User: The target is a NIPSNAP family containing protein from Plantibacter, possibly just one domain of it, and the binder is a nanobody.

Target: MITIHLRYRIDPEQLDTFTEYGRRWIRLVNRLGGDHHGYFLPAEGDNDEAFALFTFPSLAAYEQYRIAAETDPECIEAYELVRGTGCILRFERRFQRPLFGDERDEESQA

Starting nanobody: QVQLVETGGGLVQPGGSLRLSCTASGFTLSDNINTWYRQAPGKQRELVAVIARMSDKTNYTDSVRGRFTISRDNTKNMVYLQMNSLKPEDTAVYYCNVLLNPSWGQGTQVTVSS

This is the structural model for those sequences.
Amino acid sequence: MITIHLRYRIDPEQLDTFTEYGRRWIRLVNRLGGDHHGYFLPAEGDNDEAFALFTFPSLAAYEQYRIAAETDPECIEAYELVRGTGCILRFERRFQRPLFGDERDEESQA
Amino acid sequence: QVQLVETGGGLVQPGGSLRLSCTASGFTLSDNINTWYRQAPGKQRELVAVIARMSDKTNYTDSVRGRFTISRDNTKNMVYLQMNSLKPEDTAVYYCNVLLNPSWGQGTQVTVSS
Repeated sequence: MITIHLRYRIDPEQLDTFTEYGRRWIRLVNRLGGDHHGYFLPAEGDNDEAFALFTFPSLAAYEQYRIAAETDPECIEAYELVRGTGCILRFERRFQRPLFGDERDEESQA
Repeated sequence: QVQLVETGGGLVQPGGSLRLSCTASGFTLSDNINTWYRQAPGKQRELVAVIARMSDKTNYTDSVRGRFTISRDNTKNMVYLQMNSLKPEDTAVYYCNVLLNPSWGQGTQVTVSS
């Protein structure tokens, strides 16, 4: 299994737009073969950073998700929410092996 | 300084064909997800066709599937929309763009009438 960690720098004045973007991507990642662990929005401290975490069975599965999303109408609509808004200033993508501390860790051994 | 230019529109009879072209300055179209949109009078701009960056995969809105074909020529930095079996309801201004680009070109008018 591979977990994708997205770190976002966002415009805090557009947190509502970012929240809807995140809501849509939770559903879209799950529909396209992932297991989304949620978006983590600013609460206390810095007001301009957010994170998202989701897991795929492999890097190959993640790549197929990326390809499918490029022409998926709902994915394009989600991108339309943020087109030209400046809501997402930049992001980083990291690839990590998950350690959940439960039965899901046994799936990565298959 | 991204600039998109749409060409190839015109007046055509129902059942006719047109080929639209999209050129860009300031960036490489093949590094991006390429799209065609259209906007009819009094309507919202709608997605018509998309071609992936990472593969040759394409997709279309249901009303044009089987009649329109999006394609790309990476050596010329051009994207095309071949429109066959045109219907009056295809009348609109057609725009090309890449995903997330906030700037739109002037578009090219397609008019389908008898």

Where is the site?

Expert: It covers a helical stretch of the target from Arg66 to Val82, plus loop residues Arg83 and Gly84. Numbering runs sequentially along each chain, not by an antibody scheme. Every structure and binding outcome here is a model output, not a measurement.

User: The first mutation is N101T, in CDR3. The binder's Asn101 makes a backbone hydrogen bond with the target's Arg83. Claim: this mutant and the starting design bind about equally. True or false?

Expert: False; it is predicted to bind far worse, with no reliable pose. Threonine branches next to the backbone, which may disturb the loop's shape.

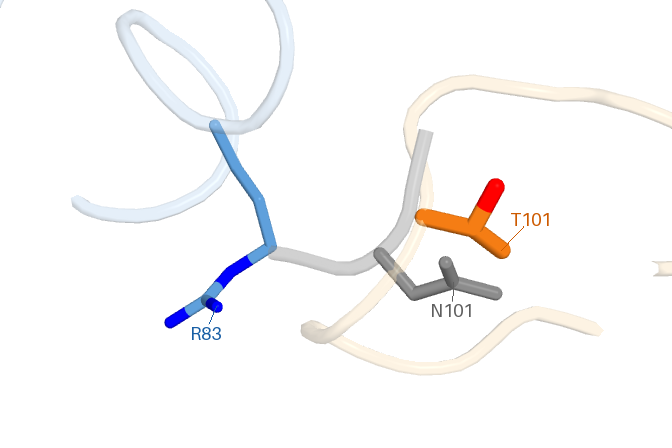
N101T near the target's Arg83, with the old side chain gray, the new one orange and target residues blue. Throughout, dashed lines are the polar contacts of just the one model drawn; the text goes by what most predictions agree on, which may be fewer bonds.

User: Binder Ile33, in CDR1, rests against target Glu70, while Pro102, in CDR3, grazes target Arg83 and Gly84. Do I33H and P102L together strengthen or weaken the complex?

Expert: They weaken it greatly in the prediction, leaving no trustworthy pose. Histidine may fit poorly, or the loop may need proline's rigidity.

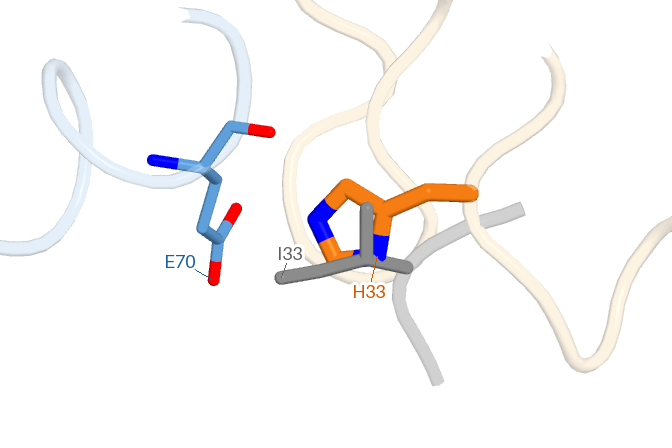
I33H beside the target's Glu70.

User: Binder Met54, in CDR2, lies against target Ile67 and Glu70, with a backbone hydrogen bond to the latter. Leu100, in CDR3, leans on target Tyr79. Does M54R with L100W improve on the running best?

Expert: No, predicted binding declines. Both new residues only skim the target, and a backbone bond to target Arg83 shifts from binder Val98 to Leu99. Looser packing at either position could be responsible.

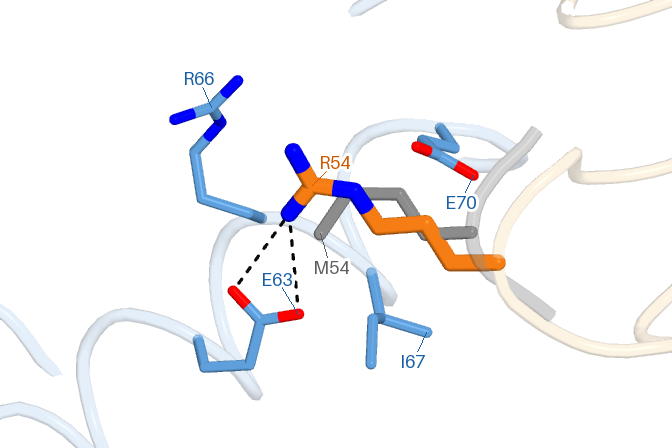
M54R with the target's Glu63, Arg66, Ile67 and Glu70.

User: What happens to affinity with I33L alone, at the binder position touching target Glu70?

Expert: Predicted affinity falls. Leu33 keeps that contact and reaches target Ile76, but binder Leu99 loses its hold on Ile76. The differently branched side chain may crowd its neighbor.

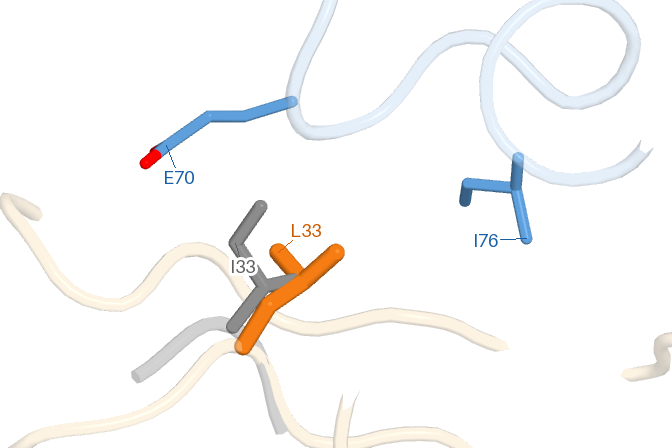
I33L with the target's Glu70 and Ile76.

User: Binder Thr58, in CDR2, brushes target Thr71, and Asn101 has its backbone bond to target Arg83. Claim: T58L with N101D binds about as well as the running best. True or false?

Expert: False; modelled binding is worse. Both contacts persist, while binder Lys57 gains packing on target Ile67 and Asn97 a hydrogen bond to Arg83. The contacts don't explain the decline.

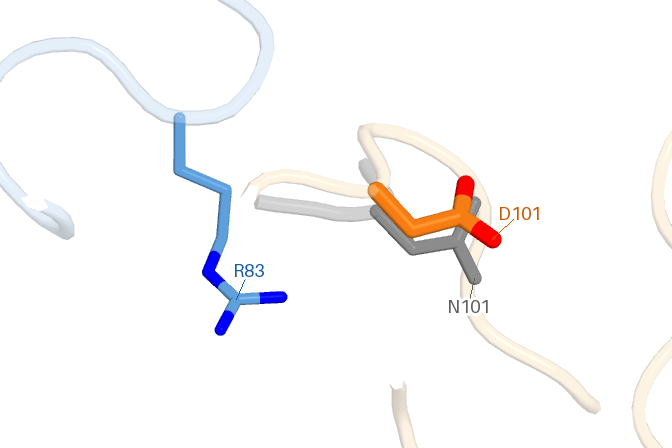
N101D near the target's Arg83.

User: Binder Arg53, in CDR2, forms a salt bridge and a backbone hydrogen bond with target Glu70, though it sits near the like-charged Arg66. Leu100 touches target Tyr79. Do R53Y and L100Y strengthen or weaken the complex?

Expert: They are predicted to weaken it sharply, and the pose becomes uncertain. Tyrosine cannot form the salt bridge, though extra bulk at 100 may also hurt.

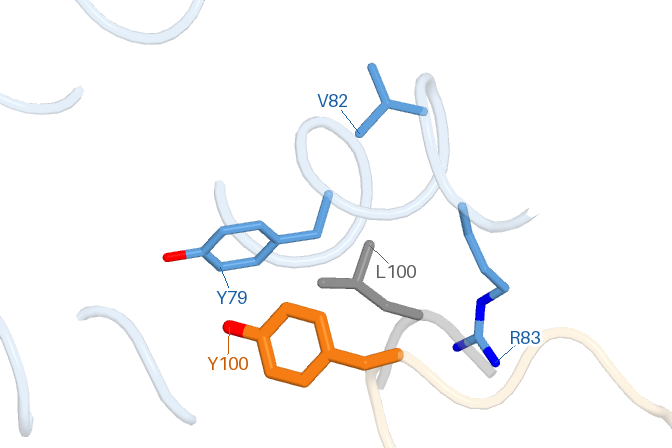
L100Y with the target's Tyr79, Val82 and Arg83.

User: At those same positions, facing target Glu70 and Tyr79, does R53E with L100V improve binding?

Expert: No, computed binding declines steeply, with no dependable placement. Glutamate might suit target Arg66 but would repel Glu70, and the shorter valine may fall short of Tyr79.

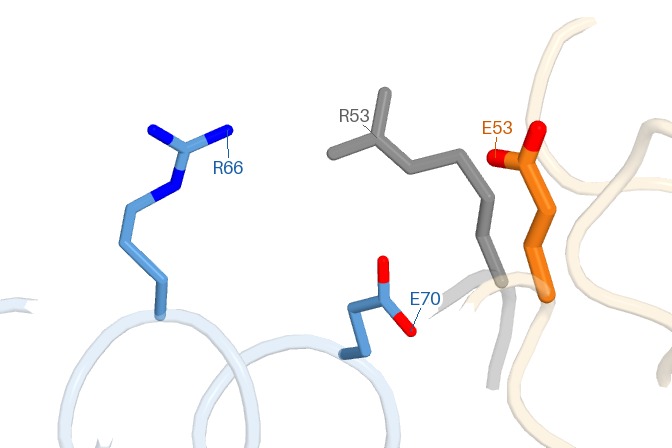
R53E with the target's Arg66 and Glu70.

User: Binder Met54 contacts target Ile67 and Glu70, and Asn101 bonds to target Arg83. What happens to affinity with M54R plus N101G?

Expert: It is expected to fall. Arg54 makes no lasting target contact. Gly101 keeps the backbone bond, but binder Tyr37, in the framework, loses its hydrogen bond to Arg83. Arginine again seems a poor substitute for methionine's packing, though glycine's flexibility could contribute.

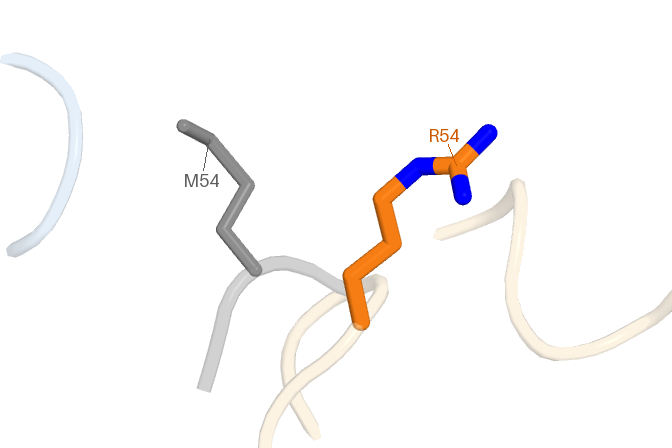
M54R, with the old binder laid onto the new pose and no target residue close enough to draw.

User: Claim: R53K with N101M, changing the binder's partners for target Glu70 and Arg83, leaves binding about equal. True or false?

Expert: False; the mutant is predicted to bind worse. Both backbone bonds survive, and Lys53 lies against Glu70 without a salt bridge. Arginine's reach and geometry may matter beyond its charge, though Met101 could share the blame.

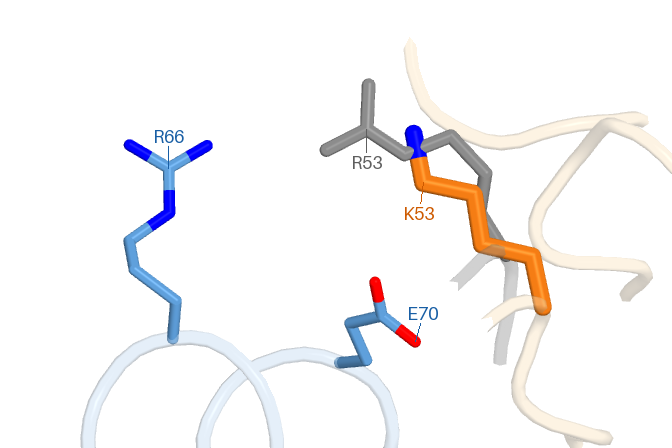
R53K with the target's Arg66 and Glu70.

User: Binder Pro102 only grazes target Arg83 and Gly84. Does P102Q strengthen or weaken the complex?

Expert: It weakens the modelled complex. Gln102 settles against Gly84, but binder Tyr37 loses its bond to Arg83. Proline probably helps by shaping the loop.

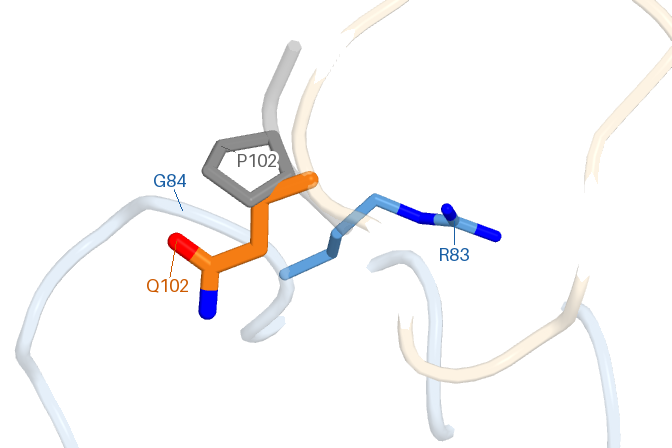
P102Q with the target's Arg83 and Gly84.

User: Binder Leu99, in CDR3, sits against target Ile76 and Tyr79. Does L99A improve on the running best?

Expert: No, predicted binding declines drastically, and no convincing pose emerges. Alanine is probably too short to cover this surface.

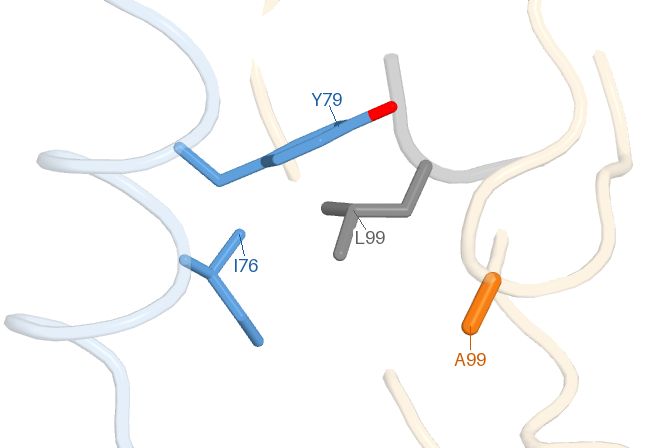
L99A with the target's Ile76 and Tyr79.

User: Binder Val98, in CDR3, has a backbone hydrogen bond with target Arg83. What happens to affinity with V98F?

Expert: Predicted affinity rises, making this the running best. The bond remains, framework Leu47 gains contact with target Pro73, and binder Leu99 leaves target Ile76. The ring itself makes no evident target contact, so it may act by adjusting how CDR3 sits.

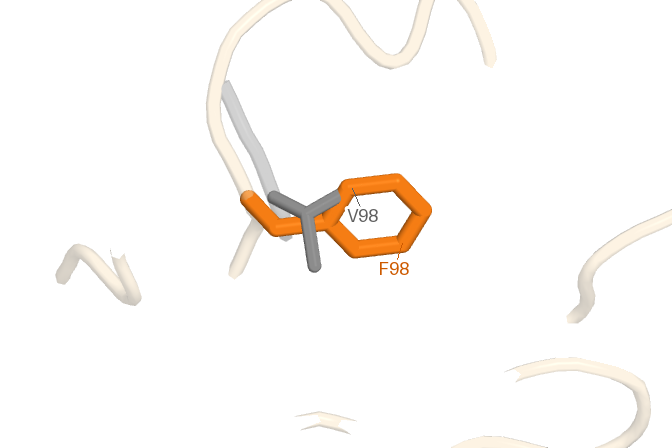
V98F, with no target residue close enough to draw.

User: On that background, binder Ala52, in CDR2, skims target Glu70 and Thr71, and Leu99 touches Tyr79. Claim: adding A52G and L99R leaves binding about equal. True or false?

Expert: False; predicted binding is better, and both mutations carry forward. Gly52 still skims the same residues. Arg99 keeps the Tyr79 contact and hydrogen-bonds to Glu70's backbone. Its long chain plausibly supplies packing that alanine could not, though Gly52 may contribute to the gain.

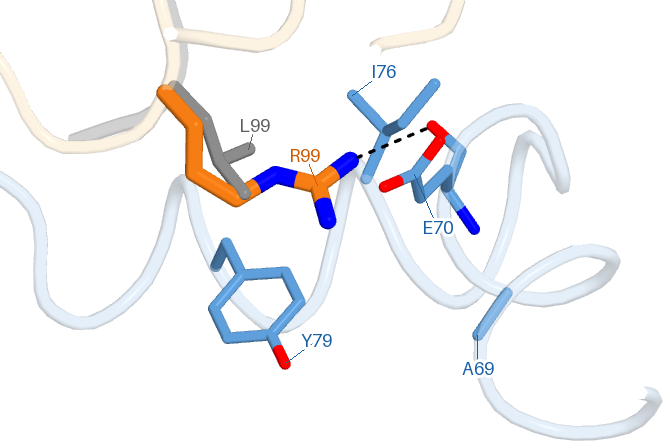
L99R with the target's Ala69, Glu70, Ile76 and Tyr79.

User: In the binder's CDR3, Asn97 lightly touches target Arg83, and Pro102 brushes Arg83 and Gly84. Do N97Q and P102A strengthen or weaken the complex?

Expert: They weaken it greatly in the prediction. Gln97 presses against Arg83, Ala102 grazes only Arg83, and binder Met54 loses a contact with target Arg66. These shifts hardly explain so large a drop, but losing proline may again loosen the loop.

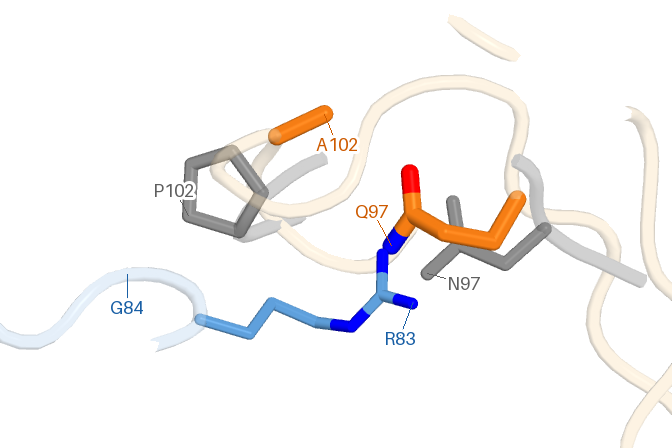
N97Q and P102A with the target's Arg83 and Gly84.

User: Binder Ile33 rests on target Glu70, and Lys57, in CDR2, on target Thr71. Does I33V with K57N improve on the running best?

Expert: Yes, modelled binding improves, and both are kept. Val33 holds the Glu70 contact. Asn57 stays against Thr71 and hydrogen-bonds to Glu70, Thr71 and the backbone of target Ile67. Binder Met54 gives up its packing on Arg66 and Ile67 and its backbone bond to Glu70. The short amide seems well suited to this polar patch, although valine's share is unknown.

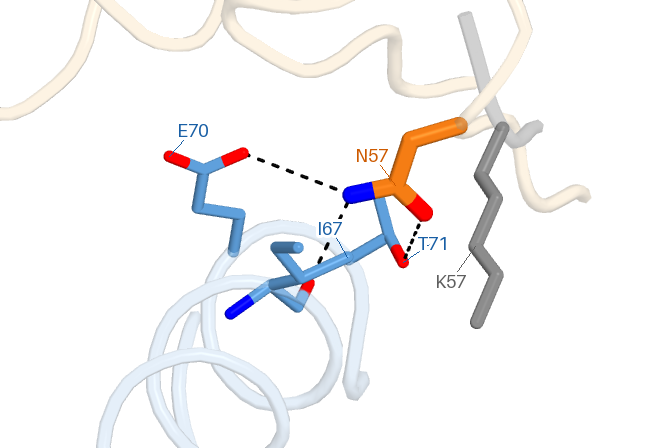
K57N with the target's Ile67, Glu70 and Thr71.

User: Binder Asn97 now lies against target Arg83, and Leu100 against Tyr79. What happens to affinity with N97M and L100F?

Expert: Computed affinity falls. Both contacts remain, but binder Phe98 loses its backbone bond to Arg83. Either larger neighbor may push it out of position.

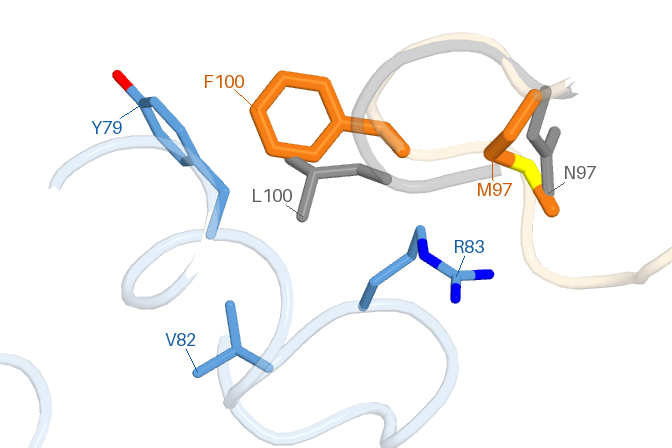
L100F and N97M with the target's Tyr79, Val82 and Arg83.

User: Binder Asn59, in CDR2, touches target Thr71 and hydrogen-bonds to its backbone, while Asn101 has its backbone bond to Arg83. Claim: N59T with N101E binds about as well as the running best. True or false?

Expert: False; it is predicted to bind far worse. Those contacts persist, Thr59 bonds further to Thr71, binder Thr59 and Leu47 touch target Pro73, and binder Asn97 bonds to Arg83. However, binder Asn57 loses its bond to target Glu70, Leu100 leaves Tyr79, and framework Trp104 leaves Arg83. Either mutation may shift the nanobody enough to cost these established contacts.

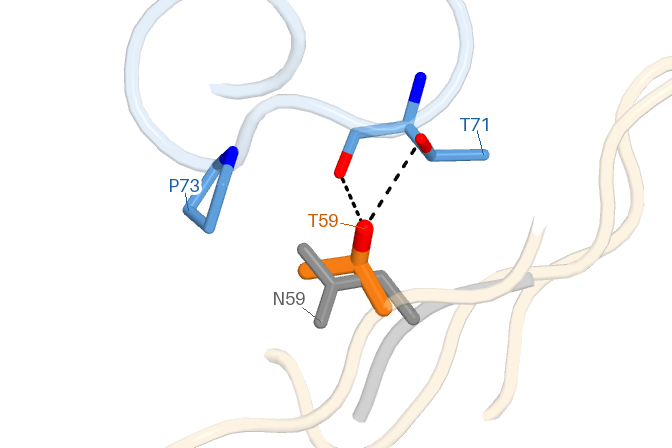
N59T with the target's Thr71 and Pro73.

User: Which design is best overall?

Expert: The one carrying I33V, A52G, K57N, V98F and L99R. It is predicted to bind far better than the start, with a confidently modelled interface.

Final nanobody: QVQLVETGGGLVQPGGSLRLSCTASGFTLSDNVNTWYRQAPGKQRELVAVIGRMSDNTNYTDSVRGRFTISRDNTKNMVYLQMNSLKPEDTAVYYCNFRLNPSWGQGTQVTVSS

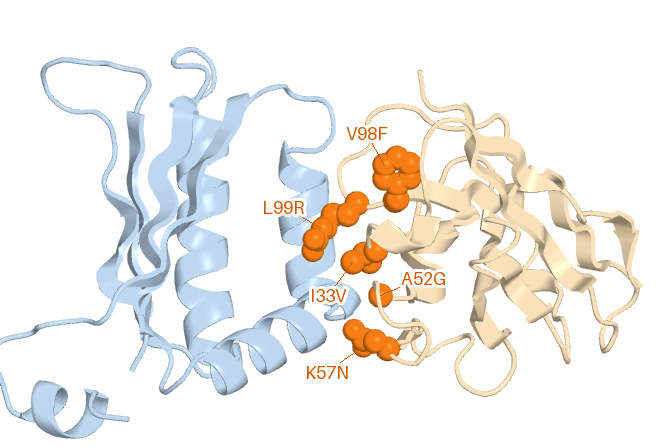
The final complex, with the target pale blue, the binder pale orange and side chains that differ from the start as orange spheres.

User: What does this target want from a binder?

Expert: Around target Glu70 and Thr71, the predictions favor polar partners: binder Arg53 for the salt bridge, Asn57 and Asn59 for hydrogen bonds, and a compact Val33 alongside.

Target Ile76 takes hydrophobic packing from binder Leu47 and Val50, while target Glu80 hydrogen-bonds with Tyr37. Target Tyr79 is covered by binder Leu100 and Arg99. Position 99 seems to need a side chain long enough to pack, since arginine's bond to Glu70 is absent from the final model.

Target Arg83 is held by backbone bonds with binder Phe98 and Asn101 and by packing from Asn97 and Trp104, so CDR3's shape probably matters greatly.

The predictions disfavor alanine at 99, leucine at 33, threonine at 101 and glutamine at 102, each tested alone. Every mutant replacing Arg53, Met54, Asn97, Leu100, Asn101 or Pro102 also fares worse, though mostly in pairs that leave the blame uncertain. They also caution against adding a contact at the expense of those already in place.